# Interface Requirements of a Minibinder Against a Mycobacteriales Oxidoreductase

The surface covered by the binder combined two kinds of structure: helices bearing aliphatic, aromatic and charged side chains, and a neighbouring β-strand flanked by loops. It belonged to a putative oxidoreductase from Mycobacteriales, of which the sequence used here may be a single domain.

Target sequence: MVRPLEGRVAFITGAARGQGRAHAVRLAADGANVIAVDVCEQIASVPYPLGTVDDLAETAKLVEDTGARIVARQGDVRDRASLSAAVQAGVDEFGRLDIVVANAGIAPMQSGEDGWRDVIDVNLTGVYHTVEVAIPAMVDQGTGGSIVLISSAAGLAGIGSTDAGLLAMPPPNTGSSD

Starting sequence of the 68-residue minibinder: SLSREDIAYLMKIGPSILIEVDPEGNLEVFIEASDGGKVVLATFRILPEESFRDKMEEHYKEVIRRLQ

Folding the sequences together gives this model.
């Protein structure tokens, strides 16, 4: 039985837990090999637990349980070079890149300047970095690819980041009551 | 600085932006409507010396100009 994504390679940011893990495992179950990245560190402005190195290792185990392969790396979407290194490690291993899920994102409690700055750095600038490091591989391999931007602030990430262009946004998941 | 109307409009675009990259390096930026339809937001080509951020910043400025 040929799985829909057999032979494809997917790059997922924020993959250590939560929705990013779910995307990685689901794409792997559909036949894709995975390049997984997570900062694996707490961000001070974020009041809930972020992924850990152990969480990323668990994602890798779950991906391997599907029969797929995975390259998992600690990397920070705020640091373009760390993302580029992670993508390159995966492309070196798998020979291609077809799908990107720009899932890394935070929703701090809107607590002051640090929370605002971290949202912009992760949810906006980090998405630009994620797209920028992926496009060359897709073009160079001659097949192109698909990029999915998950974060609600990232819905605006294709828009330039200037002081005038920075946006405050409500958390993407506001719950049933708003 | 962006007006309150500009912010409200941009938030209506939603969280699921898709980018298709073809074999020649042309990009199509779109959203997927609830009925499965495609709403194209931008098309462009990234040249070797350009970044995606720079190209999307040009597009954003043009969209904002049209809304004013």
């Amino acid at each position: 039985m040929v799985r829909p994504l057999e032979g494809r390679v997917a790059f997922i940011t924020g993959a250590a837990r939560g929705q990013g893990r779910a995307h990685a495992v689901r794409l792997a179950a559909d036949g894709a090999n995975v390049i997984a990245v997570d900062v694996c560190e707490q961000i001070a402005s974020v009041p809930y637990p972020l992924g850990t190195v152990d969480d990323l290792a668990e994602t890798a185990k779950l991906v391997e349980d599907t029969g797929a392969r995975i390259v998992a790396r600690q990397g920070d979407v705020r640091d373009r070079a760390s993302l580029s290194a992670a993508v390159q490690a995966g492309v070196d291993e798998f020979g291609r890149l077809d799908i990107v899920v720009a899932n890394a994102g935070i929703a701090p409690m809107q607590s002051g300047e640090d929370g605002w700055r971290d949202v912009i750095d992760v949810n906006l600038t980090g998405v630009y970095h994620t797209v920028e490091v992926a496009i060359p591989a897709m073009v160079d391999q001659g097949t192109g690819g698909s990029i999915v931007l998950i974060s609600s602030a990232a819905g605006l990430a294709g828009i330039g980041s200037t002081d005038a262009g920075l946006l405050a946004m409500p958390p993407p998941n506001t719950g049933s009551s708003d | 600085s962006l007006s309150r109307e500009d912010i409200a409009y941009l938030m209506k675009i939603g969280p699921s932006i898709l980018i298709e990259v073809d074999p020649e390096g042309n990009l199509e930026v779109f959203i997927e409507a609830s009925d499965g339809g495609k709403v194209v937001l931008a098309t462009f080509r990234i040249l070797p010396e350009e970044s995606f951020r720079d190209k999307m910043e040009e597009h954003y400025k043009e969209v904002i100009r049209r809304l004013q």

All structures and outcomes described here were computed, and none was confirmed by experiment. Each mutant was made from the running best and compared with it, and every edit refers to a binder position.

## The first helix and the adjoining strand

The first mutant combined S16P, in the loop before the first strand, with H59F, in the second helix. Neither original residue had assignable contacts, because the starting design could not be placed reliably on the target. Predicted affinity improved, and both edits were carried forward. P16 rested against target I150, while F59 grazed target L149. Proline may have stiffened the approach to the strand, although its effect could not be separated from that of phenylalanine.

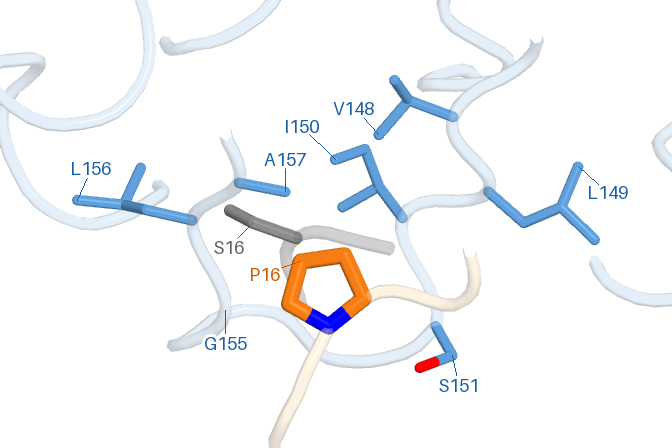
S16P near target L149, I150 and S151, with the old side chain in gray, the new one in orange and target residues in blue. Here and below, any dashes link polar atoms that lie close in one sampled model; only those that persist from model to model count as bonds in the text.

A8L enlarged a first-helix residue that had only brushed target W116. With leucine installed, the design was predicted to be a superior binder and became the running best. L8 lay against W116, and in the shifted pose binder R53 gained a hydrogen bond to target T125. The longer side chain probably covered indole surface that alanine could scarcely reach.

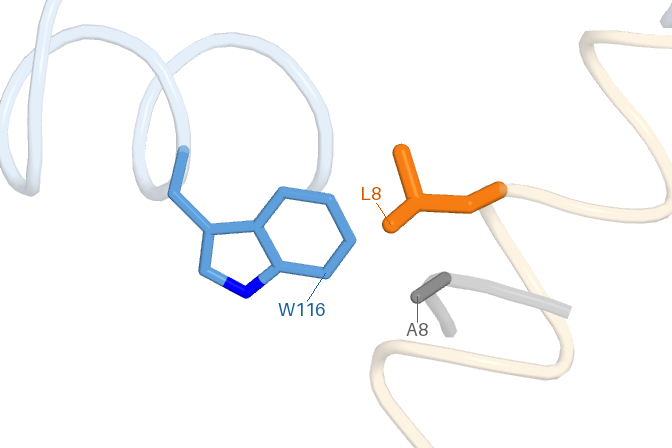
A8L beside target W116.

V21D altered a first-strand valine that nestled among target M138, G144 and I147 and shared a backbone hydrogen bond with target G145. The mutant was flagged as probably binding far more loosely than the running best, and was discarded. No dependable pose remained. The likely cause was the cost of burying a carboxylate in a nonpolar recess, perhaps compounded by the low strand propensity of aspartate.

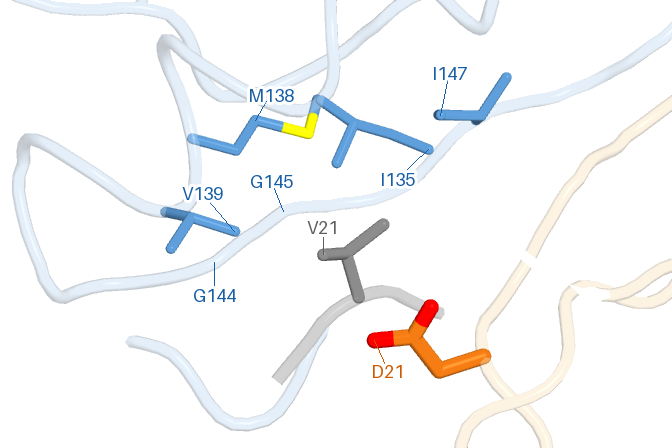
V21D laid onto the earlier pose, among target I135, M138, G144, G145 and I147.

M11V changed a first-helix residue that contacted target A107 and V119 and bonded through its backbone to target A153. Against the target, this form was computed to perform far worse than the running best. V11 held no stable contact, and the binder moved, separating its L2, V21 and F59 from target L124, I147 and L149, respectively. A short, β-branched side chain apparently lacked the necessary reach, and methionine was retained.

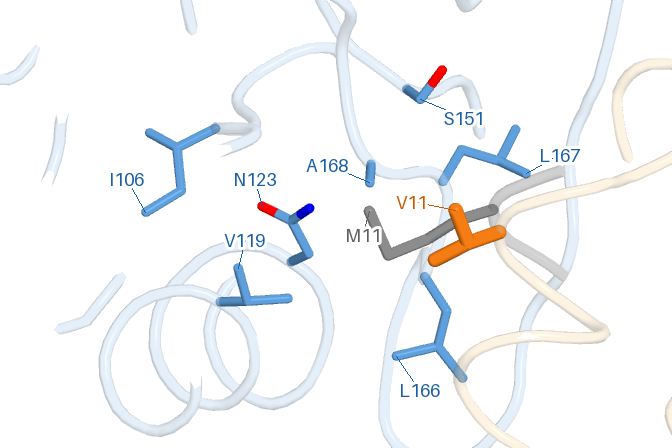
M11V near target I106, V119, N123 and S151.

I7N replaced an isoleucine that leaned on target W116 from one helical turn earlier. Predicted affinity fell far below that of the running best, which stayed unchanged. The mutant could not be positioned with confidence, suggesting that a polar amide was a poor substitute for hydrocarbon beside the tryptophan.

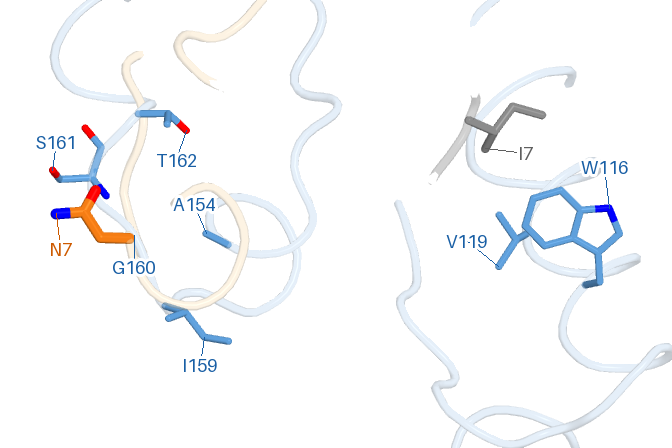
I7N superimposed on the earlier pose, near target W116 and V119.

## The target helix from L124 to I135

F52H edited a residue of the binder's second helix that lay across target V131, E132 and I135. With histidine installed, the design was expected to be a far inferior binder and was set aside. It had no well-defined placement. Although histidine preserved a ring, it was probably too polar for this largely aliphatic patch.

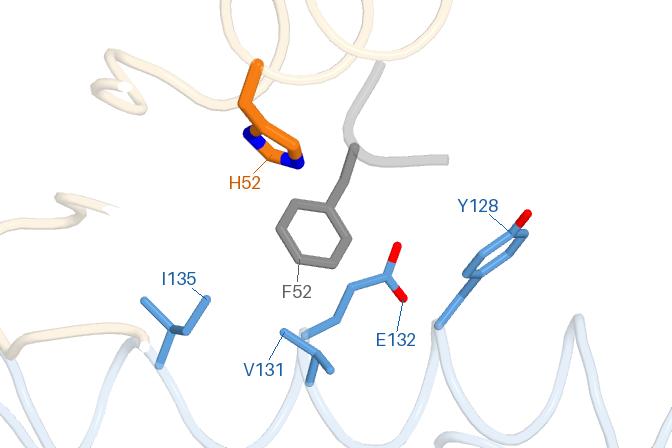
F52H laid onto the earlier pose, facing target Y128, V131, E132 and I135.

The next mutant paired L10F with R53E. Binder L10 had skimmed target S151 and S152, while R53 had hydrogen-bonded to target T125 and rested on target Y128. The pair registered as probably much looser than the running best and was not kept. F10 reached target L156, but E53 made only glancing contact with target Y128 and E132. The displaced binder gained contacts at target V119, A153 and G155 while losing others at L124, Y128 and L149. Repulsion between E53 and target E132 was plausible, though the bulkier F10 could also have driven the movement.

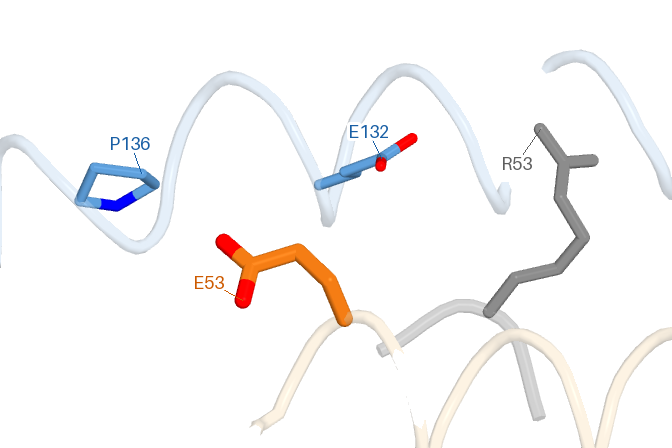
R53E near target E132 and P136, with the old binder laid onto the new pose.

L2M and G25V changed an N-terminal leucine that contacted target L124 and a second-strand glycine at the fringe of target V139. This form performed far worse than the running best in the prediction and was dropped. Without a reliable pose, no contacts explained the result. Valine may have strained a backbone suited to glycine, but neither edit was tested alone.

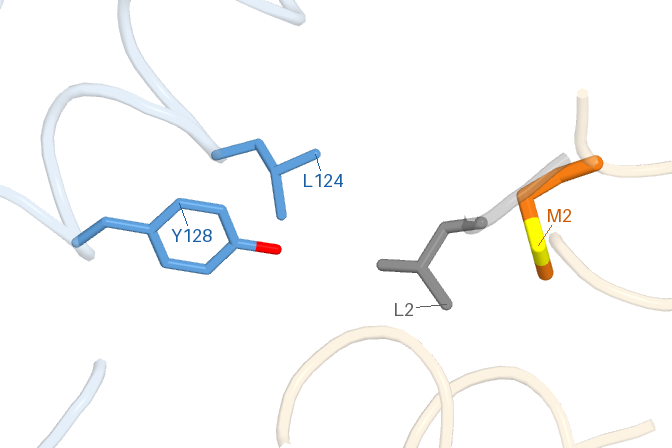
L2M superimposed on the earlier pose, beside target L124 and Y128.

M11F was then combined with R53Q. The methionine had engaged target A107, V119 and A153, and the arginine target T125 and Y128. Computed affinity diminished greatly, leaving the running best in place. F11 met target N123 and L124 and preserved the backbone bond to A153. Q53 stayed against Y128 without the bond to T125, and the pose shifted, drawing binder F59 away from target L149. Loss of the arginine's polar interaction may have mattered, although the pairing left the cause uncertain.

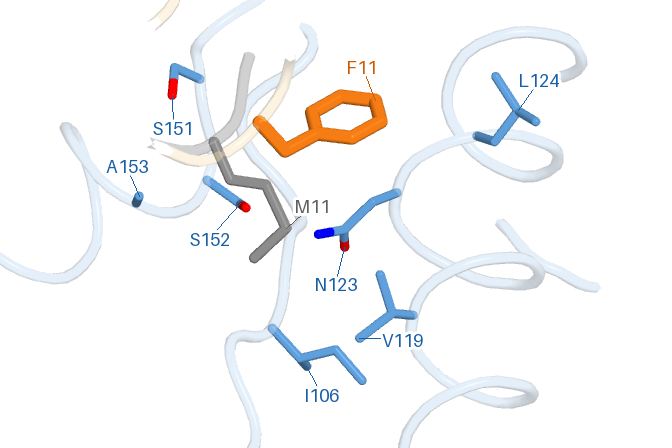
M11F among target V119, N123, L124 and A153.

E24A and F52M altered a loop glutamate that lightly touched target V139 and the phenylalanine spanning target V131, E132 and I135. With both installed, the design was modelled as a superior binder and became the running best. A24 had no persistent partner, and M52 retained V131 and E132. Binder L18, V21 and P23 lost contact with target V148, I147 and G142, respectively, so the contacts did not account for the gain. The result did suggest that position 52 depended more on hydrophobicity than on a ring.

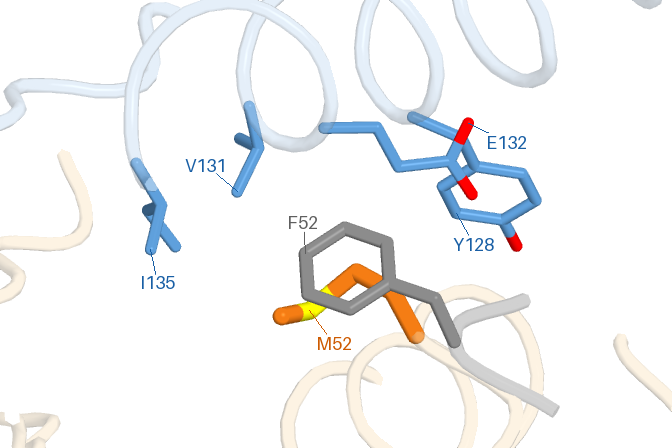
F52M facing target Y128, V131, E132 and I135.

## The paired strands and their flanking contacts

I19W and I46A replaced two strand isoleucines. Binder I19 had formed a backbone hydrogen bond with target I147 and contacted target L149, while I46 had rested against target I135. The mutant was flagged as probably far looser than the running best and was rejected. No credible pose emerged. Tryptophan could have crowded the strand pairing, alanine could have left a cavity, or both.

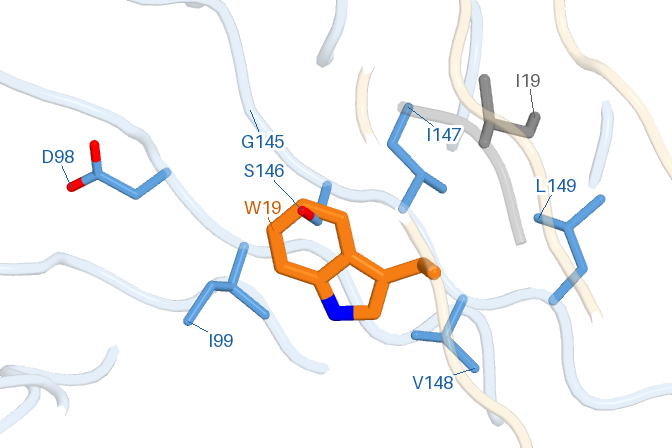
I19W laid onto the earlier pose, alongside target S146, I147, V148 and L149.

R4E was introduced together with I17F. Binder R4 had formed a salt bridge with target E113 and lain along target W116, whereas I17 had held target L149 through both backbone and side chain. Against the target, this form was predicted to perform far worse, and the running best stood. F17 preserved both interactions, and E4 still touched W116, but the salt bridge disappeared. In the altered pose binder I7 and L18 gained contacts, while binder M11 left target A107 and binder G14 and P15 lost their backbone bonds to target S151. Charge reversal beside E113 was a likely contributor, though the larger ring at position 17 could not be excluded.

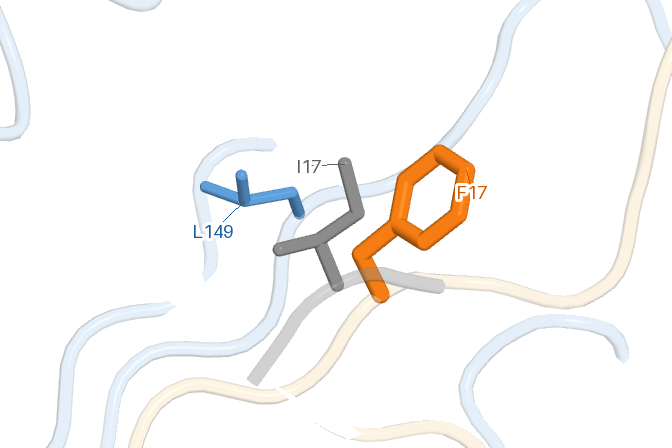
I17F beside target L149.

R4S and P15V changed the same salt-bridging arginine and a loop proline whose backbone bonded to target S151. Predicted affinity diminished relative to the running best, and neither edit was kept. S4 remained against target W116 without bridging to E113, and V15 only brushed target L149 and S151. Binder G14 also lost its bond to S151, while binder L10 gained one. The missing charge or a less rigid loop could each have explained the decline.

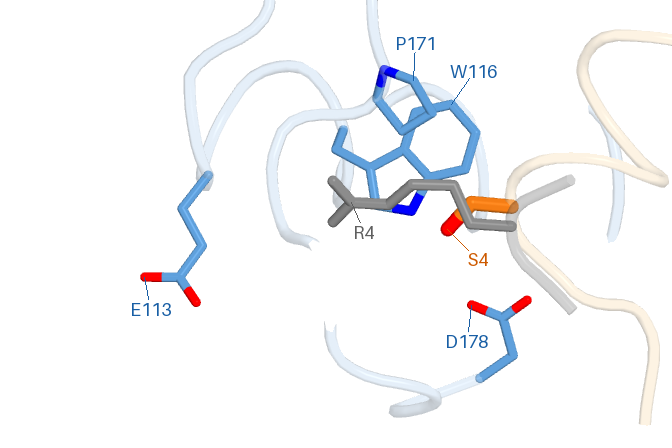
R4S near target E113 and W116.

L18Q and Y60N replaced a first-strand leucine in marginal contact with target I147 and V148 and a second-helix tyrosine lying against target L124. With these amides installed, the design was expected to be a much inferior binder and was discarded. Its position on the target became uncertain, possibly because nonpolar surface had been removed from the interface or from the binder's own core.

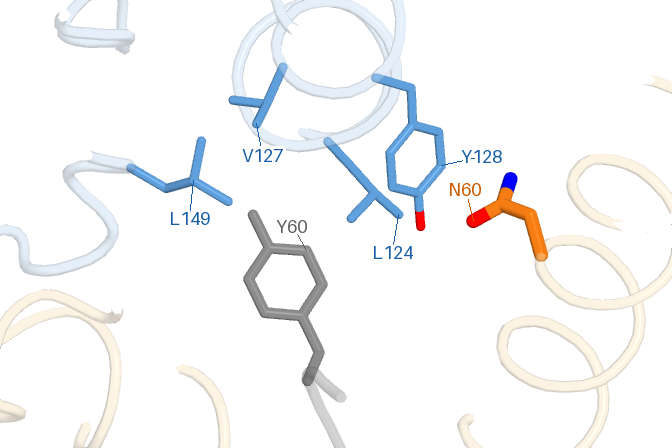
Y60N superimposed on the earlier pose, near target L124, V127, Y128 and L149.

## The surface between target V119 and the strand

The following mutant carried M11F, L41K and the reversion M52F. Binder M11 had contacted target A107 and V119, with backbone bonds to target S151 and A153. L41, in the third strand, had no lasting target contact, and M52 had touched target V131 and E132. The combination registered as probably tighter than the running best and replaced it. F11 settled against target V119 and N123 and kept the A153 bond, F52 met target Y128 and V131, and K41 remained unengaged. As the pose adjusted, binder I7 gained target I120 and binder V21 gained target G145 and I147, while binder L2 and M56 gave up some contacts. No single edit could be credited, but the contrast with the M11F and R53Q mutant suggested that the value of F11 depended on the residues accompanying it.

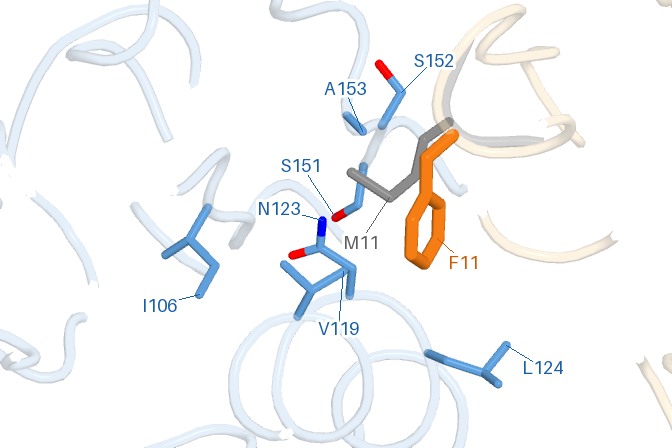
M11F near target I106, V119, N123 and A153.

I17K changed the strand isoleucine that both hydrogen-bonded to the backbone of target L149 and pressed against that residue. This form was computed to perform far worse than the running best and was not adopted. No trustworthy pose was found. Lysine could in principle make the same backbone bond, so the likelier difficulty was a charge placed against leucine.

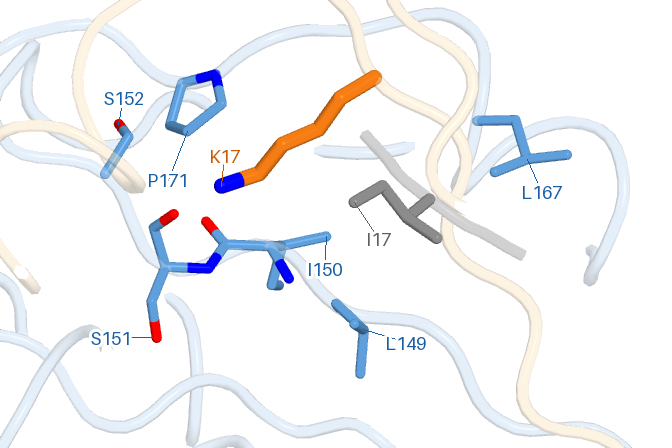
I17K laid onto the earlier pose, near target L149, I150 and S151.

F11L was paired with R53L. The phenylalanine had engaged target V119, N123 and A153, while the arginine by now lay on target Y128 and formed a salt bridge with target E132, close to the like charge of target R80. Modelled affinity diminished, and the running best was retained. In a shifted pose L11 made only faint contacts, and L53 kept Y128 but no salt bridge. Leucine may have underfilled the first site, and any relief from R80 repulsion was apparently insufficient to offset the losses.

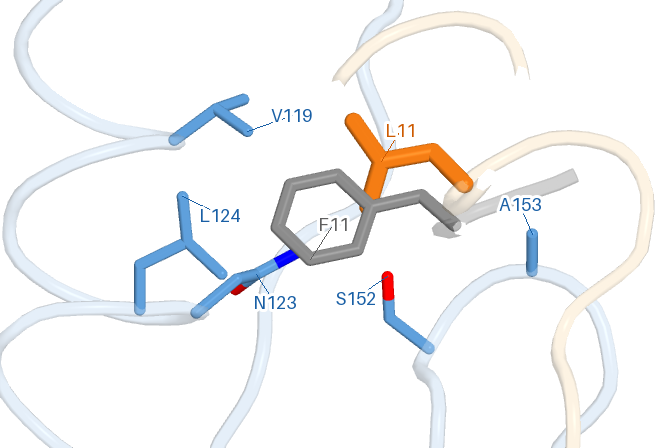
F11L among target V119, N123, S152 and A153.

F11Y and V21I modified the same phenylalanine and the valine enclosed by target I135, M138, G144, G145 and I147. With both installed, the design was predicted to be an inferior binder and was not carried forward. Y11 lay against target A153 and L156 instead of V119 and N123, and I21 kept its backbone bond to G145 but lost I135 and I147. The binder moved, parting its P23 and L27 from target T143 and I135, respectively. One or both sites may have had little room for an added hydroxyl or methyl group.

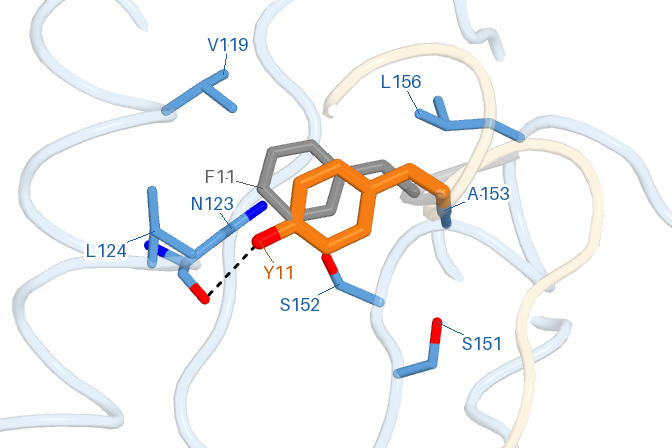
F11Y near target V119, N123, A153 and L156.

## The assembled interface

The best design overall was the mutant that introduced M11F, L41K and M52F. It differed from the start by A8L, M11F, S16P, E24A, L41K and H59F, had a confidently modelled interface, and was predicted to bind far better than the starting design.

Final sequence: SLSREDILYLFKIGPPILIEVDPAGNLEVFIEASDGGKVVKATFRILPEESFRDKMEEFYKEVIRRLQ

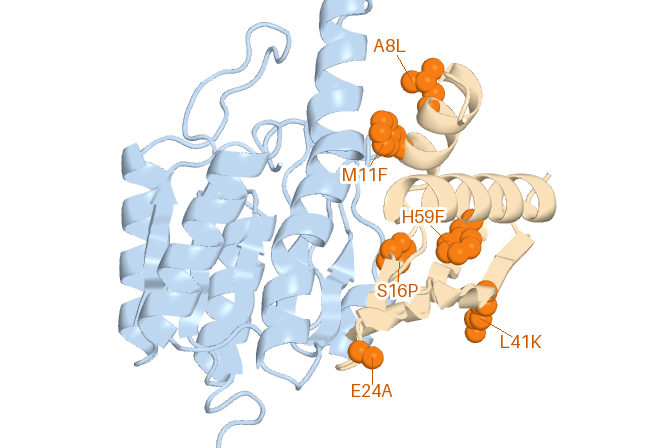
The final complex, with the target in pale blue, the binder in pale orange and side chains that differ from the start as orange spheres.

The predictions favored a binder that paired with the target's strand and supported that pairing with hydrophobic contacts on the adjacent helices. Binder I17, I19 and V21 made backbone bonds to target L149, I147 and G145, with compact, β-branched side chains covering the nonpolar surface nearby. Binder E20 added a hydrogen bond to target S146. In the first helix, the preferred arrangement placed aliphatic I7 and L8 against target W116, a positive R4 beside target E113, and a large nonpolar residue, methionine or in a suitable context phenylalanine, at position 11. In the second helix, phenylalanine or methionine at position 52 covered target V131, M56 met target Y128, and R53 joined contact with Y128 to a salt bridge with target E132.

The clearest predicted liabilities were charge at binder positions 17 and 21, polar residues at 7 and 52, and a short branched residue at 11. Replacing R4 or R53 and enlarging the paired strand's side chains were also disfavored, although that evidence came only from mutants with more than one edit.